Engineer: The target is a DUF2277 domain-containing protein: MCRNITALRGLEPAATPEEIQAAALQYVRKVGGLSSISAATRPAVDEAVAEIAAATTRLLERLPERKVPPKTVPPLRRPEVVARLHAHD

The starting antibody Fv, with heavy (HC) and light (LC) chains each numbered sequentially: VH: EVQLVQSGAEVKKPGESLKISCKGSGYTFNLYGMGWVRQMPGKGLEWMGDIQPYNSKTTYSEKFKVQVTISADKSISTAYLQWSSLKASDTAMYYCARLRIMLIYGDDRYFDYWGQGTLVTVSS VL: DIVMTQTPLSLSVTPGQPASISCRSSQSLLDSEGFSYLHWYLQKPGQSPQLLIYKVSNRASGVPDRFSGSGSGTDFTLKISRVEAEDVGVYYCSQYLQGTSTFGQGTKVEIK

Structure prediction before any mutation:
Amino acid sequence: MCRNITALRGLEPAATPEEIQAAALQYVRKVGGLSSISAATRPAVDEAVAEIAAATTRLLERLPERKVPPKTVPPLRRPEVVARLHAHD
Amino acid sequence: EVQLVQSGAEVKKPGESLKISCKGSGYTFNLYGMGWVRQMPGKGLEWMGDIQPYNSKTTYSEKFKVQVTISADKSISTAYLQWSSLKASDTAMYYCARLRIMLIYGDDRYFDYWGQGTLVTVSS
Amino acid sequence: DIVMTQTPLSLSVTPGQPASISCRSSQSLLDSEGFSYLHWYLQKPGQSPQLLIYKVSNRASGVPDRFSGSGSGTDFTLKISRVEAEDVGVYYCSQYLQGTSTFGQGTKVEIK
């Protein structure tokens, strides 16, 4: 997904695990120079995503509550993305 | 250190209700699911179902769907397995297991840490 | 449900010798991106199960490299290159490919 790294603090409803993991994955792919994820790279990517998502969750829990919601929404909340995810239910 | 600590052994009679618990610690509870697995005496492992505590989404094995209720209280990092009316055939060891969910991949699910088990004995 | 069939159901191994366990699924476990969702668990005597290998060939944290997994689609193998006393227990293959999870019957590994 494109700009998954975005403001997650103060969202209504609150940032979901999927949104936090998507941001973490975008960071890992960017830093790792990974245009795609192969069987050889997946274990390292998954470990990094898990650690970054955990740290991000702790950050969002510890920061003061935001009084005004962010102007942007995560890509996973866009109607076209939500519809695509539910098609796999 | 990831730990899953289950409630203690239970001795019950047929027809009684029961709710057993699994408390997770040492990790971000809402980033993972929690599954329940039955092991009847001398038998193998059977997946009963699991829950995503963040949104309470549950998935059940067809065998267990009407037999048990799976729930969670994310405020205390605890998942539950519950019977409204126990049968003698419910005598078994019950494990909770943390469900690794990489929702960004869709299908990437497995159980990476397991509780110590709760022995449930149902007899007249 | 996807049926998982393990062979053999029991295996007696001389210490230091290799062991091999087969797992077959009733349906392909392959997704559209070429990943198979087959996992292996070990339950040592008197203990809870523990994750051994996930997604066919990836060892869980702390699992020795004498354990390896292979296969694709419907046919999978767990190999122990040199069996040690601590490897005794029951080995289960398992799948979680969208919807439901199922386990194989288990393979009991013993030292003779």

All structures and binding effects here are computed, as none of these binders has been made or tested.

What does HC L103Y do?

Analyst: HC Leu103, in CDR-H3, touches target Glu18 and hydrogen-bonds through its backbone to Gln21. The replacement is predicted to strengthen binding, so this candidate becomes the parent sequence. Tyrosine keeps both contacts and also packs against Pro17 and Gln21, probably because its ring covers more of that helix.

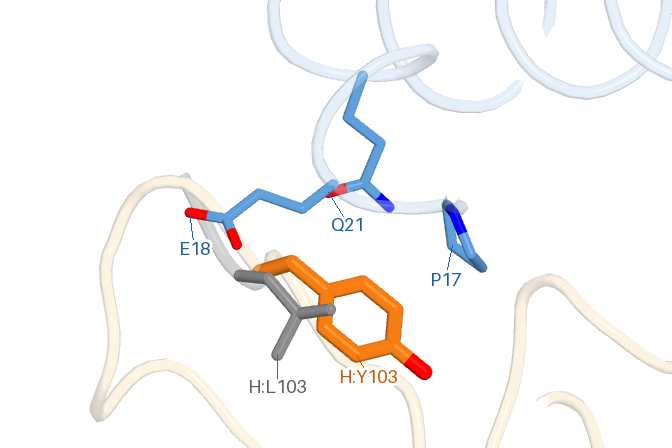
HC L103Y, with the old side chain gray, the new one orange, and target Pro17, Glu18 and Gln21 blue. Here and below, any dashes link polar atoms that lie close in one sampled model; some don't hold up in repeat predictions, and the text doesn't count them.

Engineer: And HC M102H?

Analyst: HC Met102 rests against target Asp46 and Val49. With histidine, the modelled interaction gets much weaker. No reliable pose emerges, but a rigid, polar ring may fit poorly where flexible methionine lies.

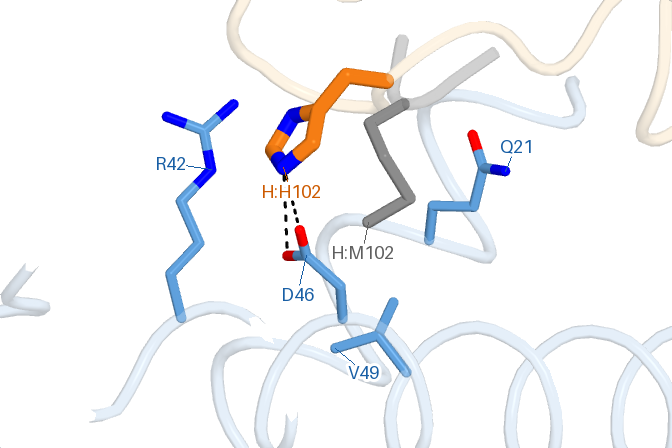
HC M102H beside target Gln21, Arg42, Asp46 and Val49.

Engineer: What about HC Y105E?

Analyst: HC Tyr105 lies against target Arg42 and hydrogen-bonds to Asp46. This candidate is far less likely to bind, by the model. Its placement is uncertain; glutamate presumably sacrifices the ring's packing and may repel Asp46.

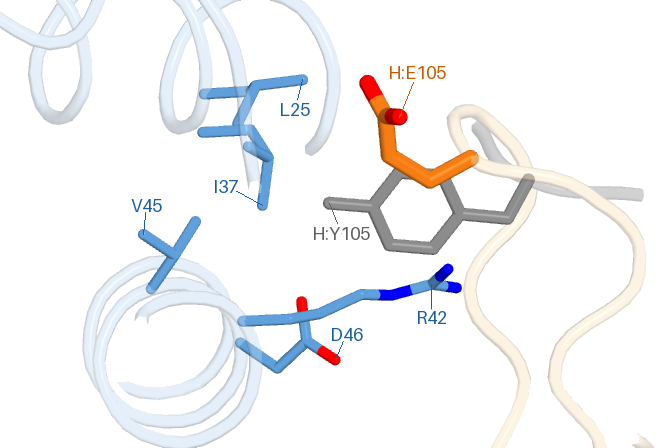
HC Y105E laid onto the parent's pose, near target Arg42 and Asp46.

Engineer: How does HC Y103F + HC D108G fare?

Analyst: HC Tyr103 covers target Pro17, Glu18 and Gln21, while HC Asp108 forms a salt bridge with Arg42, close to the like-charged Asp46. The pair is predicted to impair binding. Neither new residue holds a steady contact, and HC Ile101 loses its backbone hydrogen bond to Gln21. Either replacement could be responsible.

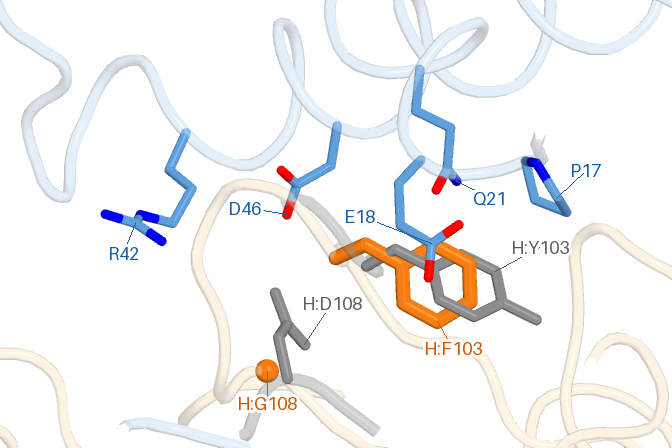
HC Y103F + HC D108G with target Pro17, Glu18, Gln21, Arg42 and Asp46.

Engineer: What happens with HC T28I, in CDR-H1?

Analyst: HC Thr28 touches target Thr57. Isoleucine is superior by the score and joins the parent sequence. It reaches Ala54 and Arg58 as well, suggesting that this helix face suits a branched hydrophobic side chain.

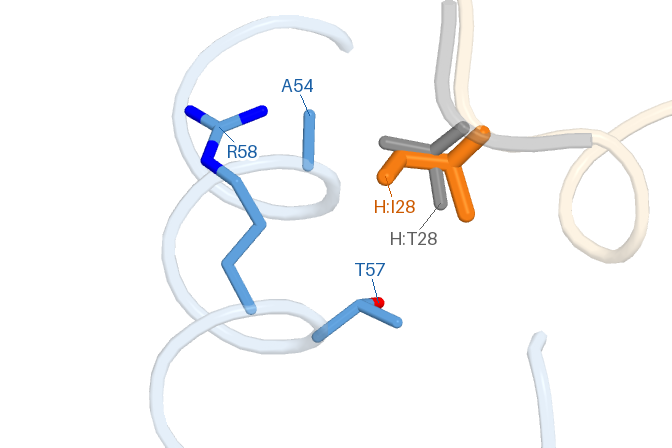
HC T28I beside target Ala54, Thr57 and Arg58.

Engineer: And HC Y54K, in CDR-H2?

Analyst: HC Tyr54 sits against target Thr16 and Pro17. Lysine is predicted to weaken binding sharply. There is no dependable pose, though aromatic rings pack well on proline and a flexible, charged chain is probably a poor substitute.

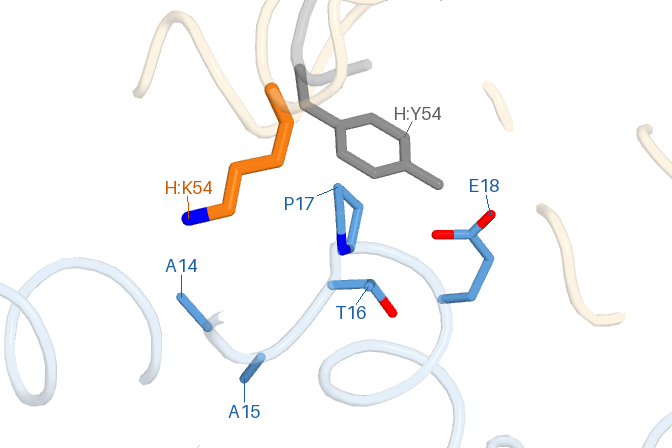
HC Y54K near target Thr16 and Pro17.

Engineer: What does HC I28Y give?

Analyst: HC Ile28 spans target Ala54, Thr57 and Arg58. The modelled interaction gets weaker with tyrosine. It keeps those contacts and adds Glu61, but HC Tyr103 stops packing against Gln21. Perhaps the bulky ring shifts the fit elsewhere.

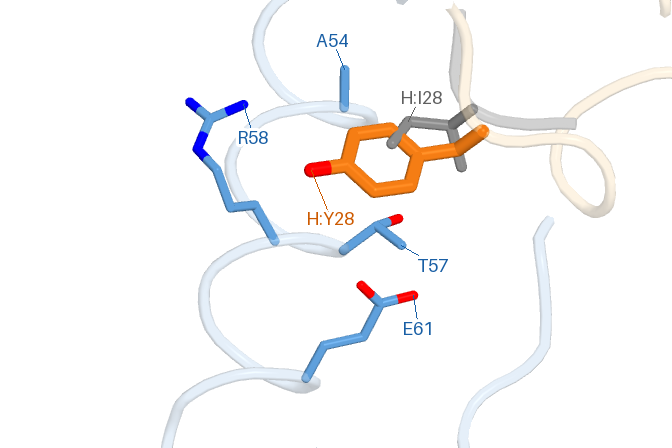
HC I28Y with target Ala54, Thr57, Arg58 and Glu61.

Engineer: How about HC I28T + HC M102F?

Analyst: HC Ile28 covers that same patch, and HC Met102 meets target Asp46 and Val49. The candidate is inferior by the score. Threonine retains only Thr57, and phenylalanine only Asp46. Undoing the earlier gain probably contributes, leaving phenylalanine's own effect unclear.

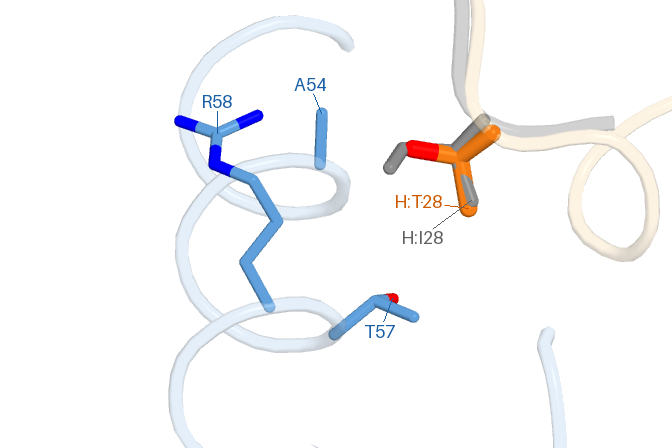
HC I28T beside target Ala54, Thr57 and Arg58.

Engineer: What does LC F35E do?

Analyst: LC Phe35, in CDR-L1, leans on target Ala39 and Arg42. Predicted binding is about the same, and the parent sequence stays. Glutamate finds no steady partner, and LC Lys55 loses its salt bridge to target Asp46. HC Tyr105 regains a hydrogen bond to Asp46, which may compensate.

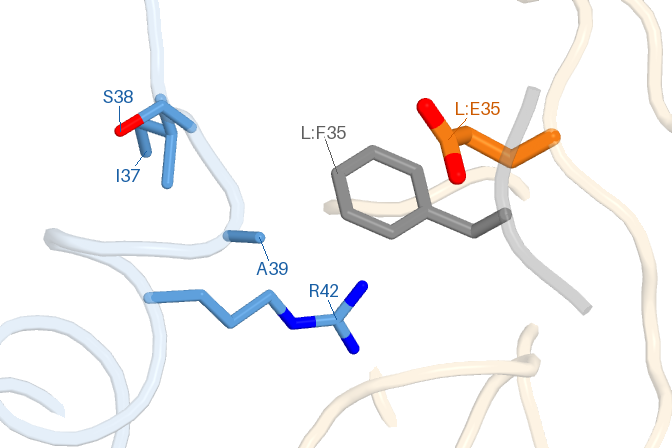
LC F35E near target Ser38, Ala39 and Arg42.

Engineer: And HC L31F + HC Y54K?

Analyst: HC Leu31 nestles among target Pro17, Ala53 and Ala54, while HC Tyr54 meets Thr16 and Pro17. By the model, this candidate is much less likely to bind. It cannot be placed with confidence. Lysine alone has a similar effect, so phenylalanine cannot be judged.

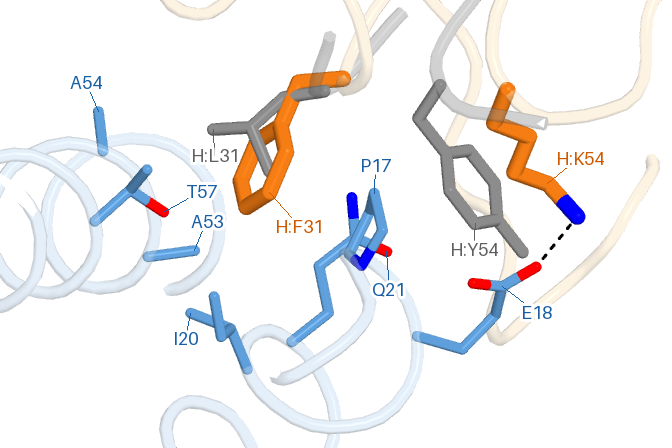
HC L31F + HC Y54K with target Pro17, Ala53 and Ala54.

Engineer: What about HC R100V?

Analyst: HC Arg100 hydrogen-bonds to the backbone of target Asp46. The modelled interaction is essentially unchanged, so arginine stays. Valine makes no lasting contact, while HC Ile104 picks up target Gln21. The hydrogen bond appears dispensable.

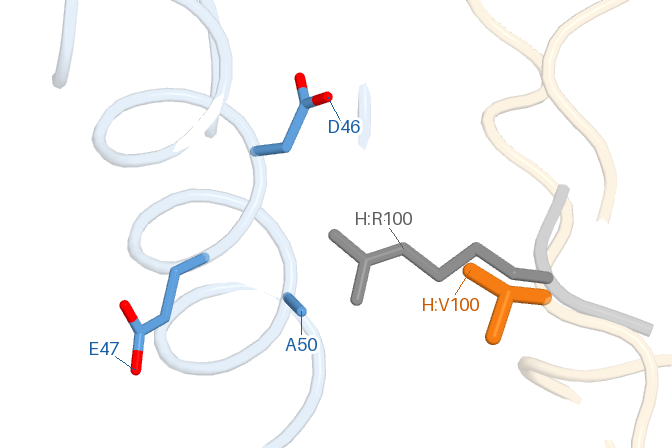
HC R100V near target Asp46, Glu47 and Ala50.

Engineer: How does LC N58K fare?

Analyst: LC Asn58, in CDR-L2, grazes target Ala39 and Pro43. Lysine is predicted to impair binding. It packs against Pro43, which doesn't explain the loss; extra positive charge near target Arg42 is one possibility.

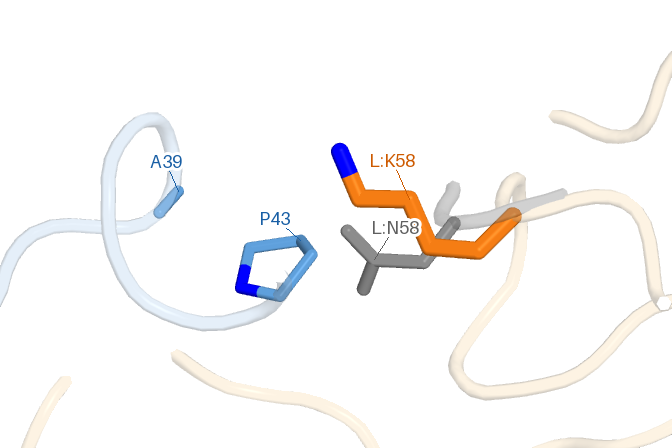
LC N58K beside target Ala39 and Pro43.

Engineer: And LC L30V?

Analyst: LC Leu30 has no stable contact with the target. The candidate is comparable by the score and isn't kept. Valine makes none either, which probably explains the indifference.

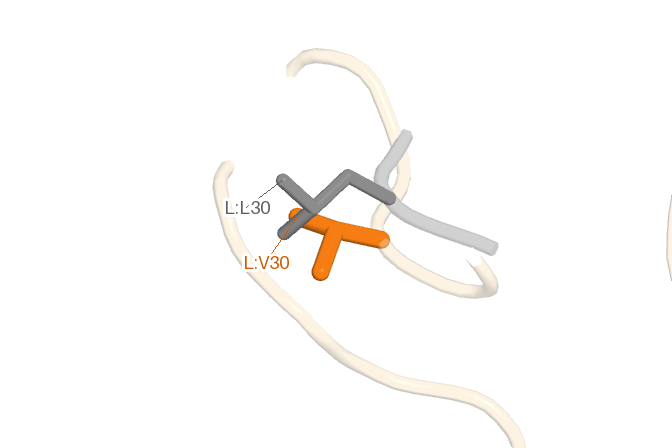
LC L30V, with no target residue close enough to draw.

Engineer: What happens with HC N30R + HC M102T?

Analyst: HC Asn30 brushes target Pro17, and HC Met102 lies on Asp46 and Val49. The modelled interaction gets far weaker. Arginine gains a salt bridge to target Glu61, but threonine only skims Gln21 and Asp46. Losing methionine's reach is a plausible cause, though the replacements aren't separated.

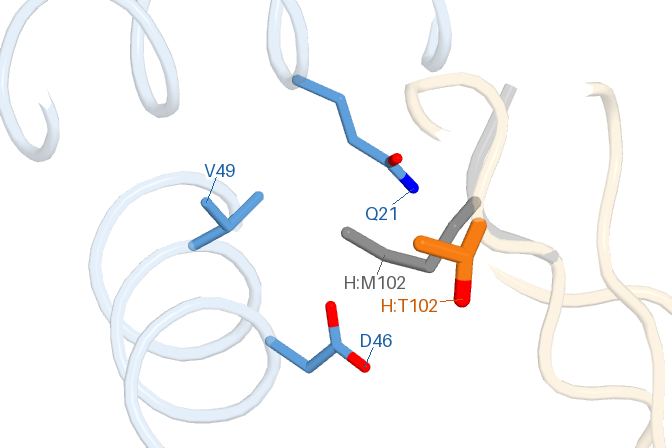
HC M102T with target Gln21, Asp46 and Val49.

Engineer: What about LC Y54F, in the framework?

Analyst: LC Tyr54 only just reaches target Pro43. Predicted binding hardly changes, and the parent sequence stands. Phenylalanine has no persistent contact, so the hydroxyl seems to contribute little.

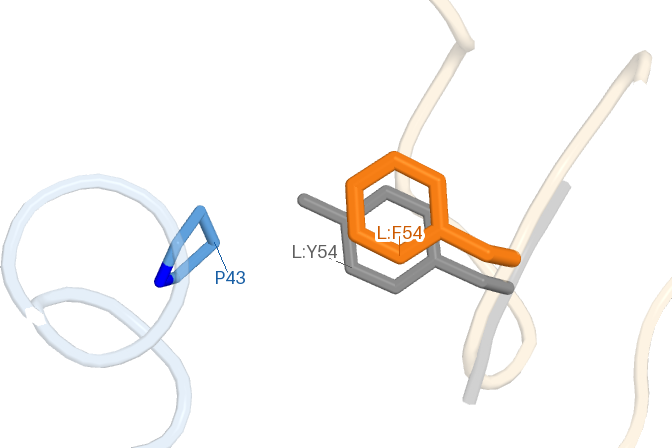
LC Y54F near target Pro43.

Engineer: And HC M102L + HC Y105D?

Analyst: HC Met102 contacts target Asp46 and Val49, and HC Tyr105 rests on Arg42. This candidate is far inferior by the score. Aspartate forms a salt bridge with Arg42, but leucine merely brushes Gln21 and Asp46, and HC Ile101 loses its bond to Gln21. The charge pair apparently cannot make up for the lost packing.

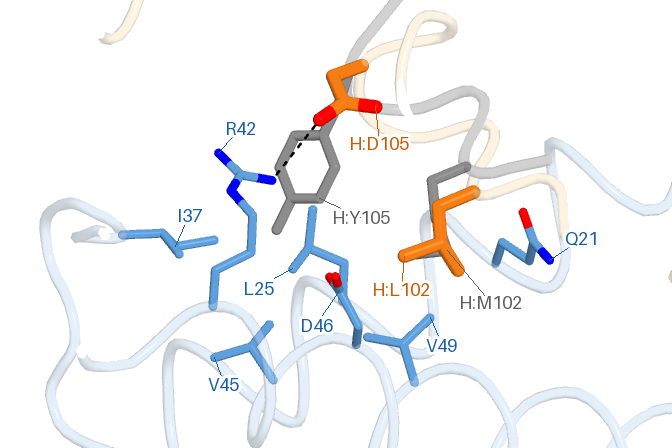
HC M102L + HC Y105D with target Gln21, Arg42, Asp46 and Val49.

Engineer: What does HC Y105D + LC F35T do?

Analyst: Both original rings touch target Arg42, and LC Phe35 also meets Ala39. The pair is predicted to weaken binding greatly. No trustworthy pose results. Since LC Phe35 tolerates glutamate and HC Tyr105 doesn't, losing the tyrosine is the likelier cause.

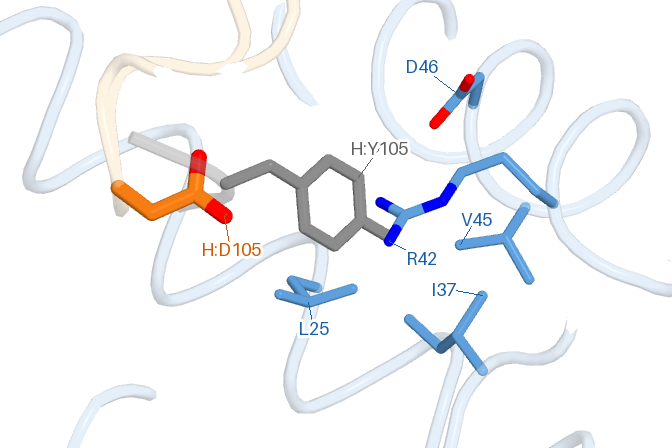
HC Y105D near target Arg42, Val45 and Asp46.

Engineer: How about HC I28V + HC N30Y?

Analyst: HC Ile28 covers target Ala54, Thr57 and Arg58, while HC Asn30 scarcely reaches Pro17. The pair is predicted to improve binding and is carried forward. Valine keeps isoleucine's contacts, and tyrosine packs against Pro17 and Thr57 while hydrogen-bonding to the backbone of target Ala15. Bridging the two helices may explain the gain, but neither replacement is assessed alone.

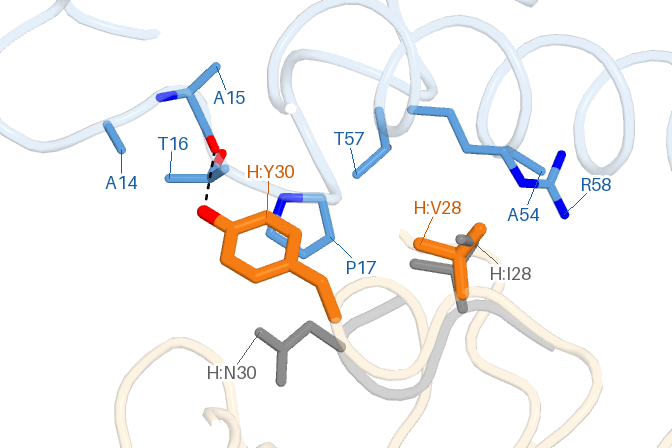
HC I28V + HC N30Y with target Ala15, Pro17, Ala54, Thr57 and Arg58.

Engineer: Which candidate is best overall?

Analyst: That one, carrying HC T28V + HC N30Y + HC L103Y relative to the start. By the model, it is far more likely to bind than the starting Fv, with moderate confidence in the interface.

Its sequence: VH: EVQLVQSGAEVKKPGESLKISCKGSGYVFYLYGMGWVRQMPGKGLEWMGDIQPYNSKTTYSEKFKVQVTISADKSISTAYLQWSSLKASDTAMYYCARLRIMYIYGDDRYFDYWGQGTLVTVSS VL: DIVMTQTPLSLSVTPGQPASISCRSSQSLLDSEGFSYLHWYLQKPGQSPQLLIYKVSNRASGVPDRFSGSGSGTDFTLKISRVEAEDVGVYYCSQYLQGTSTFGQGTKVEIK

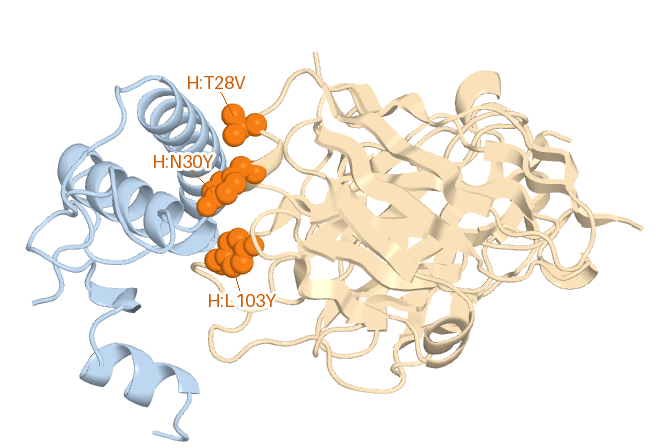
The final complex, with the target pale blue, the binder pale orange and side chains that differ from the start as orange spheres.

Engineer: What does this target want from a binder?

Analyst: The predictions favor hydrophobic and aromatic packing, mostly from the heavy chain. Around target Pro17, they favor HC Tyr30, Leu31, Tyr54 and Tyr103. Against target Ala54, Thr57 and Arg58, HC position 28 suits isoleucine, or valine alongside HC Tyr30, over threonine or bulky tyrosine.

In CDR-H3, the backbones of HC Ile101 and Tyr103 hold target Gln21, and HC Ile104 packs near target Leu25. The predictions favor keeping flexible HC Met102 against target Asp46 and Val49, and aromatic HC Tyr105 against target Arg42. HC Arg100 and LC Leu30, Phe35 and Tyr54 appear more tolerant.

They disfavor lysine at HC 54 or LC 58, acidic residues at HC 105, and giving up close packing even when a new salt bridge appears.